# Mutating a minibinder against a VapA/VapB family protein

The binder covered a patch of β-strands and adjoining loops on a VapA/VapB family virulence-associated protein from Pseudomonadota. This surface included a hydrophobic loop, a run of glycines and several charged side chains.

Target sequence: MDDAKLNFDPNLAAREFANSMAGLLAQDQINAATADMLGAAAANQYPAKCSIISAIFYLRFTIEVTADRGYGRVLKTFTGNAGGISSPGGGALFGTVFTNDINRLYAETVSFQFNSSPVMLNVNFFSKGHAFLGNYMSGGVSTVGGTGGGSGHWK

Starting binder, a helical design of 67 residues: SEEERIELLIELAEKFYEIVKLLKKGKYEEAKEIFDEIIEILDKGDTDLYFDLAEIAAAIVEEMEQQ

The predicted pose of the binder on its target:
């Protein structure tokens, strides 16, 4: 039962990821990440929920990886503070972390970049060397639309 | 206690309401000061507060846009 269907369209997520990361990541990194989303091997998917609070130029993100898509038992927590340009407000969203190395993601994440729209949220995680470690994707609705980035870590 | 948690959440909601008022007046640095207070409080609490406040923040913005 932990193989429950994603709560967002992975094809849409991959296209929005590729569009948002164009010019920011090398194309081969974009291709690898989108292949993970589209190939959807269960070993690369981790259920996760997210809260966003926005004061337009200042945002707080909390992302919790959970044991299953009931989103109840939290295994690991990301917190990050971002700057950017967004609409104010907030939301609670339910989605998935995609990564080919969850332990590296937990240990090495120091920064993130986000893209938020009425139909999805994307959060991209990076190491000190600017290596792409993985991303968070969710569908759903929040009042927060915009883009930005900041620093954060998993605990 | 649940009573302490509810009182804290009310305090956070009031702070976010003030943030929205300041943002409407273009007072972004004053809004940031209150935002930092919210984050400081959230960092001491449990993670359920993050999600509860996120939902309340959405409601506050939607309510104020209708005025």
């Amino acid at each position: 039962m932990d193989d429950a269907k994603l709560n967002f369209d992975p094809n849409l997520a991959a296209r929005e990821f590729a569009n948002s990361m164009a010019g920011l990541l090398a194309q081969d990194q974009i291709n690898a990440a989108t292949a993970d989303m589209l190939g959807a091997a269960a070993a690369n998917q981790y259920p996760a929920k997210c809260s966003i609070i926005s004061a337009i130029f200042y945002l707080r993100f909390t992302i919790e990886v959970t044991a299953d898509r009931g989103y109840g038992r939290v295994l690991k927590t990301f917190t990050g503070n971002a700057g950017g340009i967004s609409s104010p407000g907030g939301g609670a969203l339910f989605g998935t972390v995609f990564t080919n190395d969850i332990n590296r993601l937990y240990a090495e994440t120091v920064s993130f970049q986000f893209n938020s729209s009425p139909v999805m949220l994307n959060v991209n995680f990076f190491s000190k060397g600017h290596a792409f470690l993985g991303n968070y994707m969710s569908g759903g609705v929040s009042t927060v639309g915009g883009t930005g980035g900041g620093s954060g870590h998993w605990k | 206690s649940e009573e302490e948690r509810i009182e804290l959440l009310i305090e956070l909601a009031e702070k976010f309401y003030e943030i929205v008022k300041l943002l409407k007046k273009g007072k972004y640095e004053e809004a940031k000061e209150i935002f930092d207070e919210i984050i400081e409080i959230l960092d001491k609490g449990d993670t359920d507060l993050y999600f509860d406040l996120a939902e309340i923040a959405a409601a506050i913005v939607e309510e104020m846009e209708q005025q």

All structures and binding outcomes described here were computed, and none was measured. Each variant was made from the best design so far and compared with it.

1. A57L and V61A altered the binder's third helix, where Ala57 lay against target Gly89, and Val61 against target Pro88 and Gly89. Predicted affinity decreased, and the starting design was retained. Leu57 reached target Ile53, but Ala61 traded its former partners for target Thr143. Uncovering the proline may have cost more than the leucine gained.

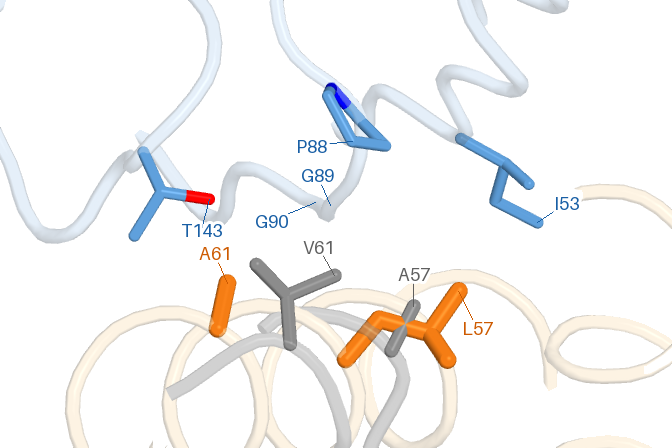
V61A and A57L are shown near target Ile53, Pro88, Gly89 and Thr143, with old side chains gray, new ones orange and target residues blue. Throughout, dashed lines are the polar contacts of just the one model drawn; the discussion ignores those that don't recur across predictions.

2. Y28H, L53F and E55A changed residues that touched target Phe57, Ile53 and Ala92, respectively. The variant outperformed the start in silico, and all three mutations were carried forward. His28 and Phe53 kept their partners, binder Ala55 only grazed Ala92, and binder Asp48 gained a salt bridge to target Lys49. Fuller coverage of Ile53 or removal of a charge beside Ala92 may have helped.

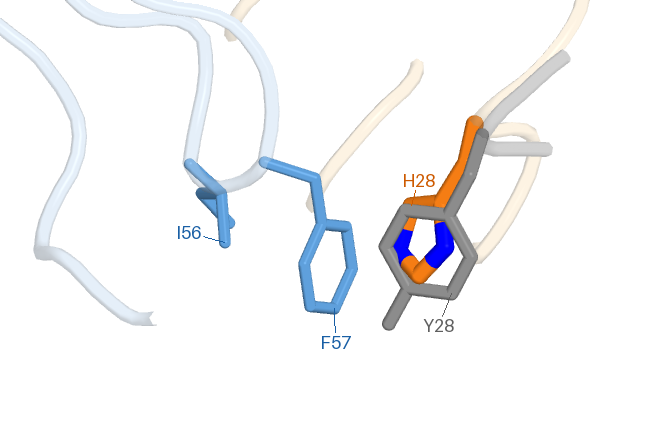
Y28H is shown beside target Ile56 and Phe57.

3. I19V, K32R and F51Y came next. Ile19 had grazed target Ala55, Lys32 had met target Tyr58, and Phe51 had covered target Lys49, Cys50, Ala92 and Phe94. Predicted affinity decreased sharply, and the binder could not be placed reliably. A poorly accommodated hydroxyl on Tyr51 was one possible cause.

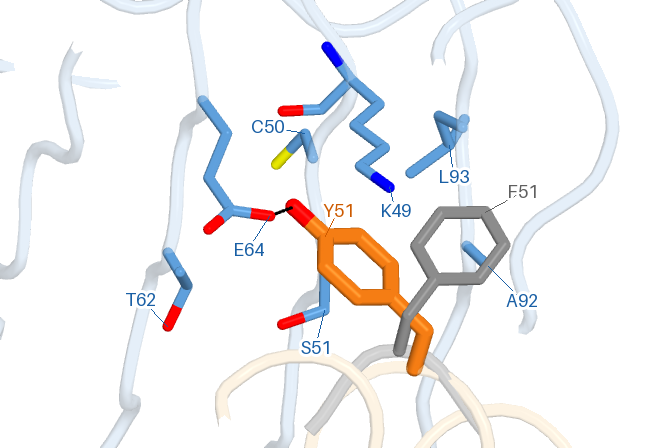
F51Y appears among target Lys49, Cys50, Ser51 and Ala92.

4. D43P, T47I and V61T replaced an aspartate paired with target Arg60, a threonine hydrogen-bonded to target Glu64, and the valine on target Pro88 and Gly89. The variant underperformed badly in silico, leaving no dependable complex. Proline cannot form the salt bridge and may also have distorted the second helix.

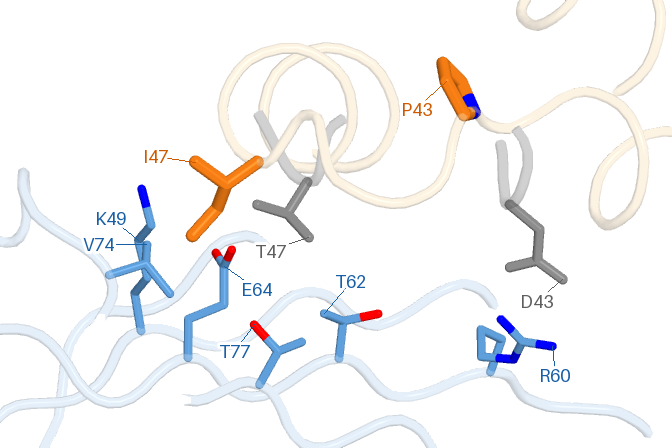
T47I and D43P are laid onto the earlier design's pose near target Arg60 and Glu64.

5. Y50S and A57G shortened Tyr50, which touched target Ile53 and hydrogen-bonded to target Arg60, and Ala57, which rested on target Gly89. A large decrease in predicted affinity followed, with the binding mode unresolved. Lost packing and glycine's tendency to loosen helices could both have contributed.

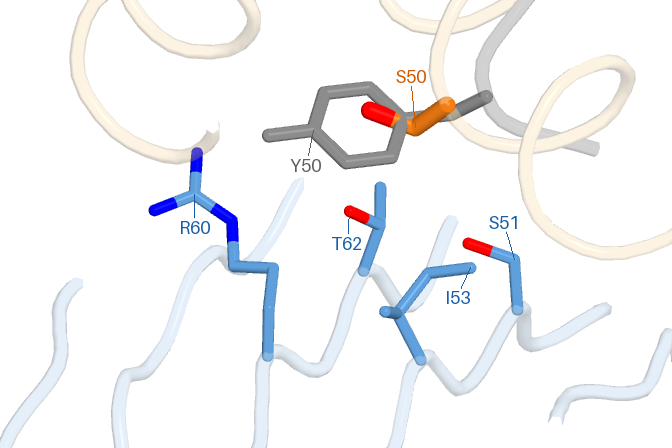
Y50S is drawn with target Ser51, Ile53, Arg60 and Thr62.

6. F35M and Y50Q replaced two rings: Phe35, nestled among target Ile53, Ser54, Ala55, Tyr58 and Leu59, and Tyr50, beside target Ile53 and Arg60. Predicted affinity decreased greatly. Met35 kept most of its partners and Gln50 hydrogen-bonded to target Ser51, Arg60 and Thr62, but the salt bridge to target Lys49 disappeared. The new bonds perhaps failed to repay the cost of stripping water from polar groups.

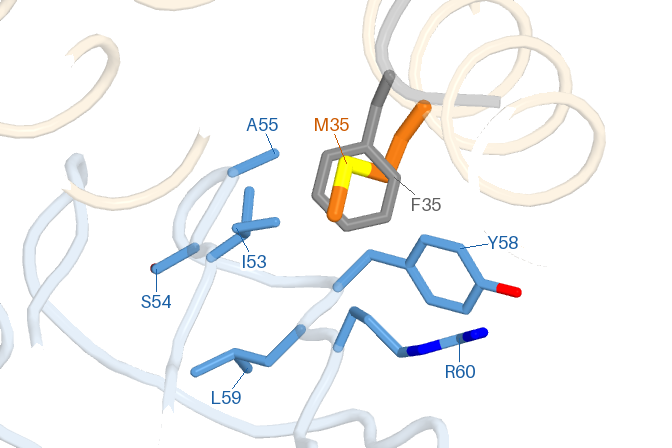
F35M is shown among target Ile53, Ala55, Tyr58 and Leu59.

7. L23N changed a first-helix leucine that leaned on target Ala55 and Ile56. This variant underperformed in silico. Asn23 still touched Ile56 and hydrogen-bonded to the backbone of target Ala55, suggesting that nonpolar contact was worth more on this loop than an added bond.

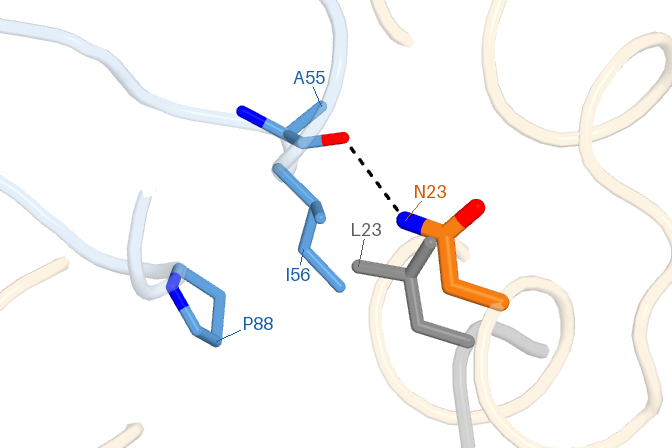
L23N appears next to target Ala55 and Ile56.

8. A54S, A57F and A58I enlarged alanines facing target Ser51, Gly89 and Gly90, respectively. Predicted affinity decreased steeply, and no trustworthy arrangement emerged. Glycines let a helix approach closely, so larger side chains may have held the two proteins apart.

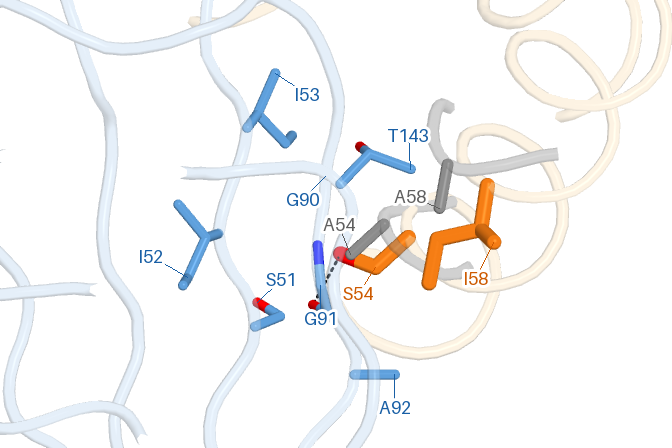
A54S and A58I are shown with target Ser51, Gly90 and Gly91.

9. F51Y, A54Q and V61W altered the ring spanning target Lys49 and Phe94, the alanine on target Ser51, and the valine on target Pro88. In silico, the variant greatly underperformed the best design so far. Its placement was uncertain, but crowding along the third helix was a plausible cause.

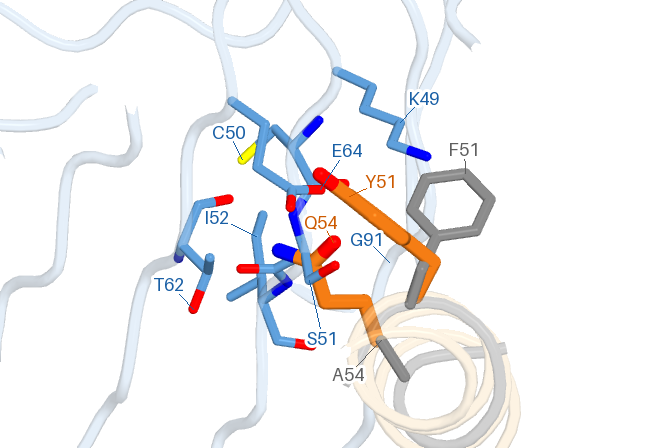
A54Q and F51Y are overlaid on the earlier design's pose beside target Lys49, Ser51 and Gly91.

10. I39L exchanged the isoleucine against target Arg60 for its isomer. Predicted affinity decreased sharply. No reliable complex was available to explain so large an effect from so modest a mutation.

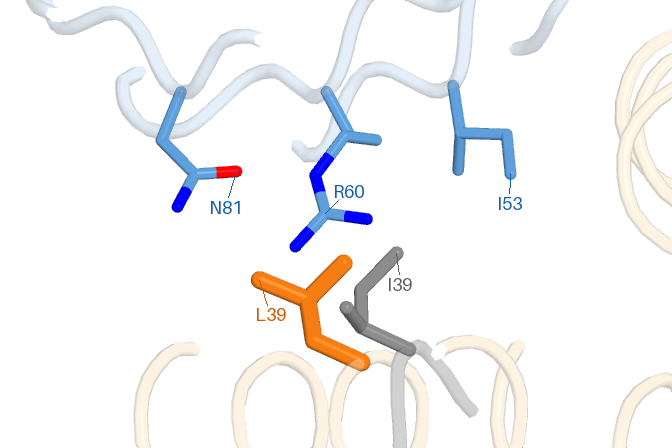
I39L is drawn near target Ile53, Arg60 and Asn81.

11. F16L, L23A and D43N affected the binder's contacts with target Gly89, target Ala55 and Ile56, and target Arg60, respectively. The variant underperformed by a wide margin in silico and had no well-defined position. Smaller hydrophobic side chains and the loss of a charge pair may have acted together.

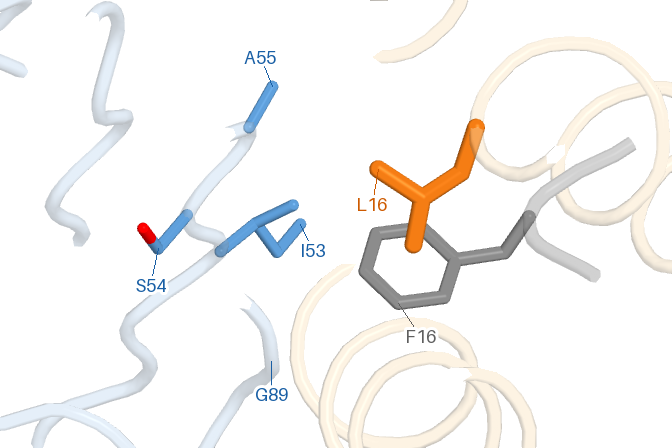
F16L appears with target Ile53, Ser54 and Gly89.

12. F53Y added a hydroxyl to the binder ring resting on target Ile53. The decrease in predicted affinity was large, and the contacts could not be assigned. Since leucine and phenylalanine had both been accommodated here, burying a polar group was a likely penalty.

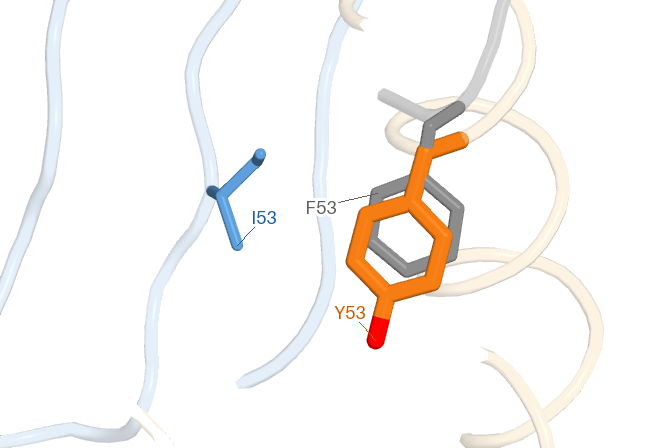
F53Y is shown against target Ile53.

13. L23W, F35L and A57L changed the leucine on target Ala55 and Ile56, the ring between target Ile53 and Tyr58, and the alanine on target Gly89. Predicted affinity decreased. Trp23 and Leu35 both met target Phe57, but Leu35 lost target Ile53, Ser54 and Leu59. Although Leu57 reached Ile53, the shorter reach of Leu35 may have outweighed that gain.

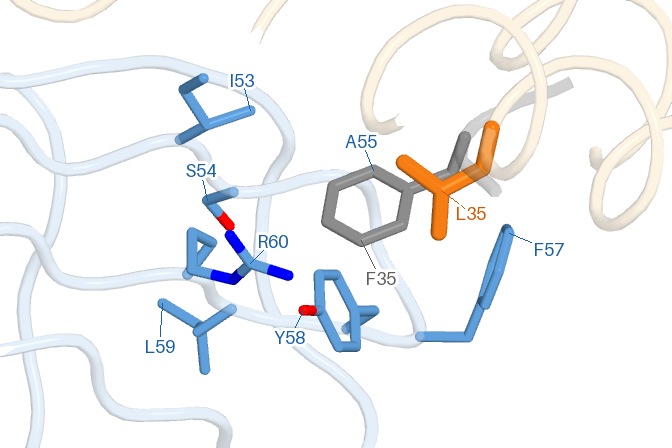
F35L is drawn among target Ile53, Phe57, Tyr58 and Leu59.

14. A55I enlarged the binder alanine that scarcely reached target Ala92. Predicted affinity increased, making this the best design so far. Ile55 settled against Ala92, probably supplying nonpolar contact that alanine lacked, without the charge of the original glutamate.

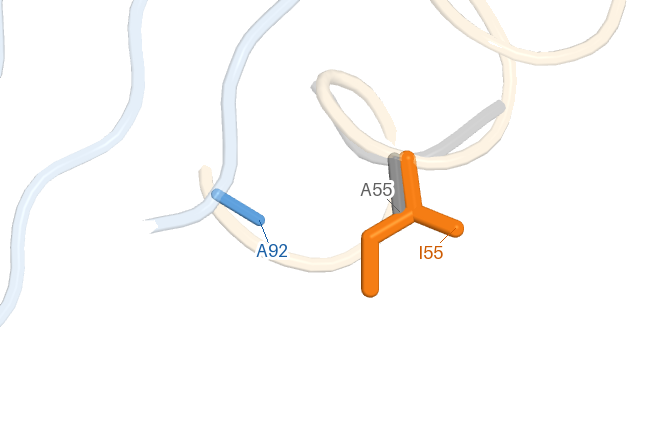
A55I appears beside target Ala92.

15. I39Q, I55T and A57V replaced residues lying against target Arg60, Ala92 and Gly89, respectively. The variant underperformed heavily in silico, with no credible binding geometry. Polarity at two hydrophobic positions, or branching over the glycine, could have been responsible.

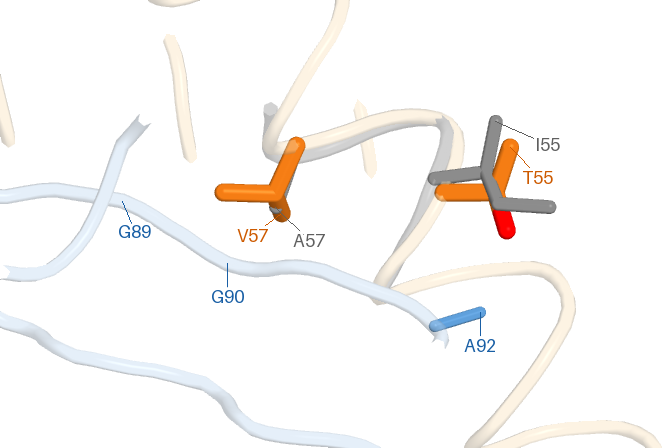
A57V and I55T are shown with target Gly89, Gly90 and Ala92.

16. E29K, T47V and A57I changed a glutamate with no lasting target contact, the threonine on target Glu64, and the alanine on target Gly89. Predicted affinity decreased greatly. Val47 added contact with target Val74, and Ile57 with target Ile53 and Gly90, yet binder Ala54 left target Ser51. Extra bulk may have disturbed the seating of the helix.

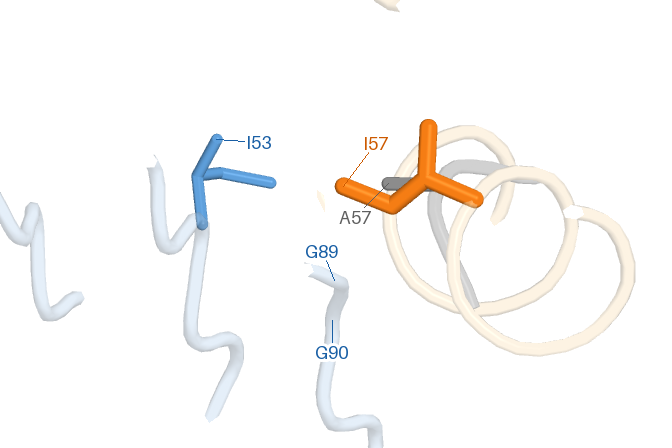
A57I is drawn near target Ile53, Gly89 and Gly90.

17. F16V, F35L and A57I altered Phe16 and Ala57, both on target Gly89, and Phe35, between target Ile53 and Tyr58. The result was a steep decrease in predicted affinity and an uncertain complex. Removing two rings while enlarging the alanine probably spoiled the match in shape.

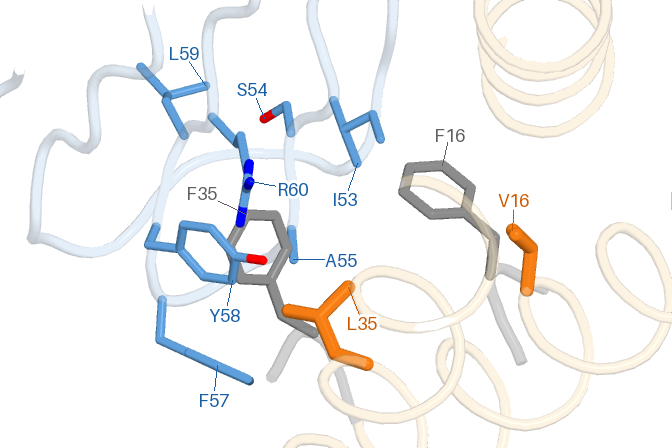
F35L and F16V appear with target Ile53, Ser54, Ala55 and Tyr58.

18. I39L, Y50T and E62T replaced the isoleucine on target Arg60, the tyrosine on target Ile53 and Arg60, and the glutamate on target Thr143. The variant outperformed the best design so far in silico, and all three mutations were kept. Leu39 maintained contact with Arg60, both new threonines only brushed the target, and the salt bridge to target Lys49 was lost. These contacts did not explain the gain. I39L had been strongly unfavorable alone, so its effect apparently depended on the surrounding sequence.

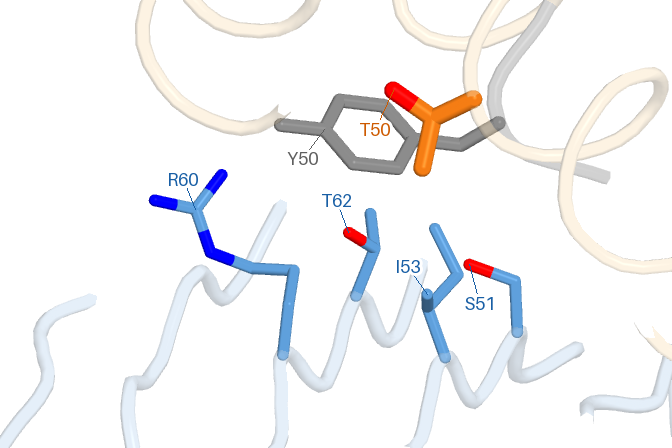
Y50T is shown near target Ser51, Ile53, Arg60 and Thr62.

19. I10K and F16Y changed Ile10, which had no persistent target contact, and Phe16, which now touched target Ser54 and Gly89. Predicted affinity increased, and both mutations were retained. Lys10 made no steady contact either, while Tyr16 stayed against Gly89 and hydrogen-bonded to the backbones of Ser54 and Gly89. Adding bonds while preserving the ring was a plausible benefit, although neither mutation was tested alone.

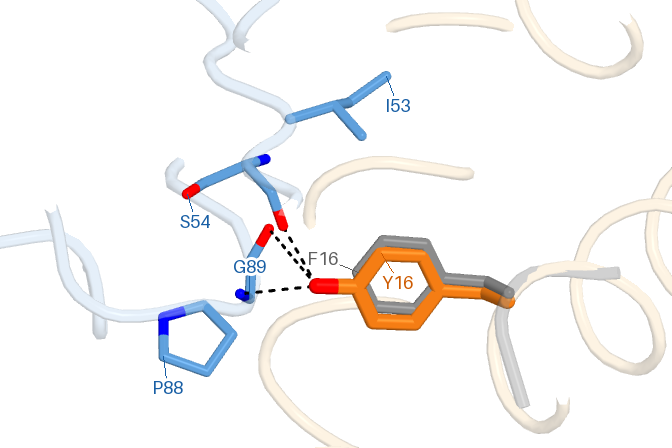
F16Y is drawn with target Ser54, Pro88 and Gly89.

Variant 19 was the best overall and far outperformed the starting design in silico, with a confidently predicted interface. It carried I10K, F16Y, Y28H, I39L, Y50T, L53F, E55I and E62T.

Final sequence: SEEERIELLKELAEKYYEIVKLLKKGKHEEAKEIFDEILEILDKGDTDLTFDFAIIAAAIVTEMEQQ

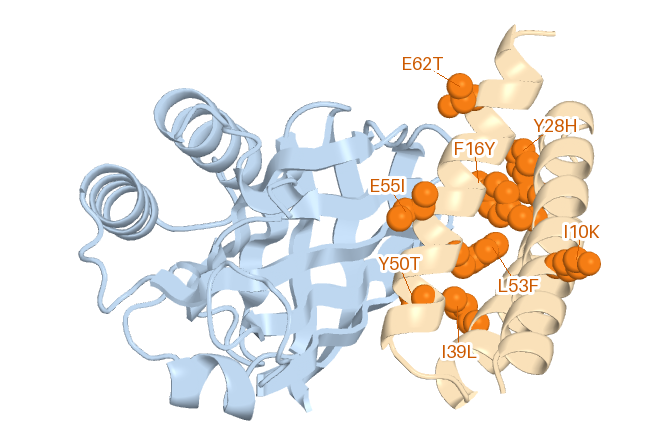
The final complex is shown with the target pale blue, the binder pale orange and side chains that differ from the start as orange spheres.

The predictions favored a nonpolar center, with binder Phe35 and Phe53 on target Ile53, Leu23 on the target's Ala55 and Ile56, and Phe51 and Ile55 around target Ala92. They also favored alanines at binder positions 54, 57 and 58, facing target Ser51 and the glycine run, with Val61 on target Pro88. The evidence for these last four positions came only from combined mutations.

Around this center, the preferred design placed Tyr16 within hydrogen-bonding reach of the target backbone, Leu39 and Asp43 against target Arg60, Thr47 against target Glu64, and His28 and Lys32 on target Phe57 and Tyr58. The predictions argued against polar groups at binder positions 23 and 53 and, less directly, against bulk at 57, tyrosine at 51 and loss of the ring at 35. Extra hydrogen bonds appeared most useful where the existing packing was preserved.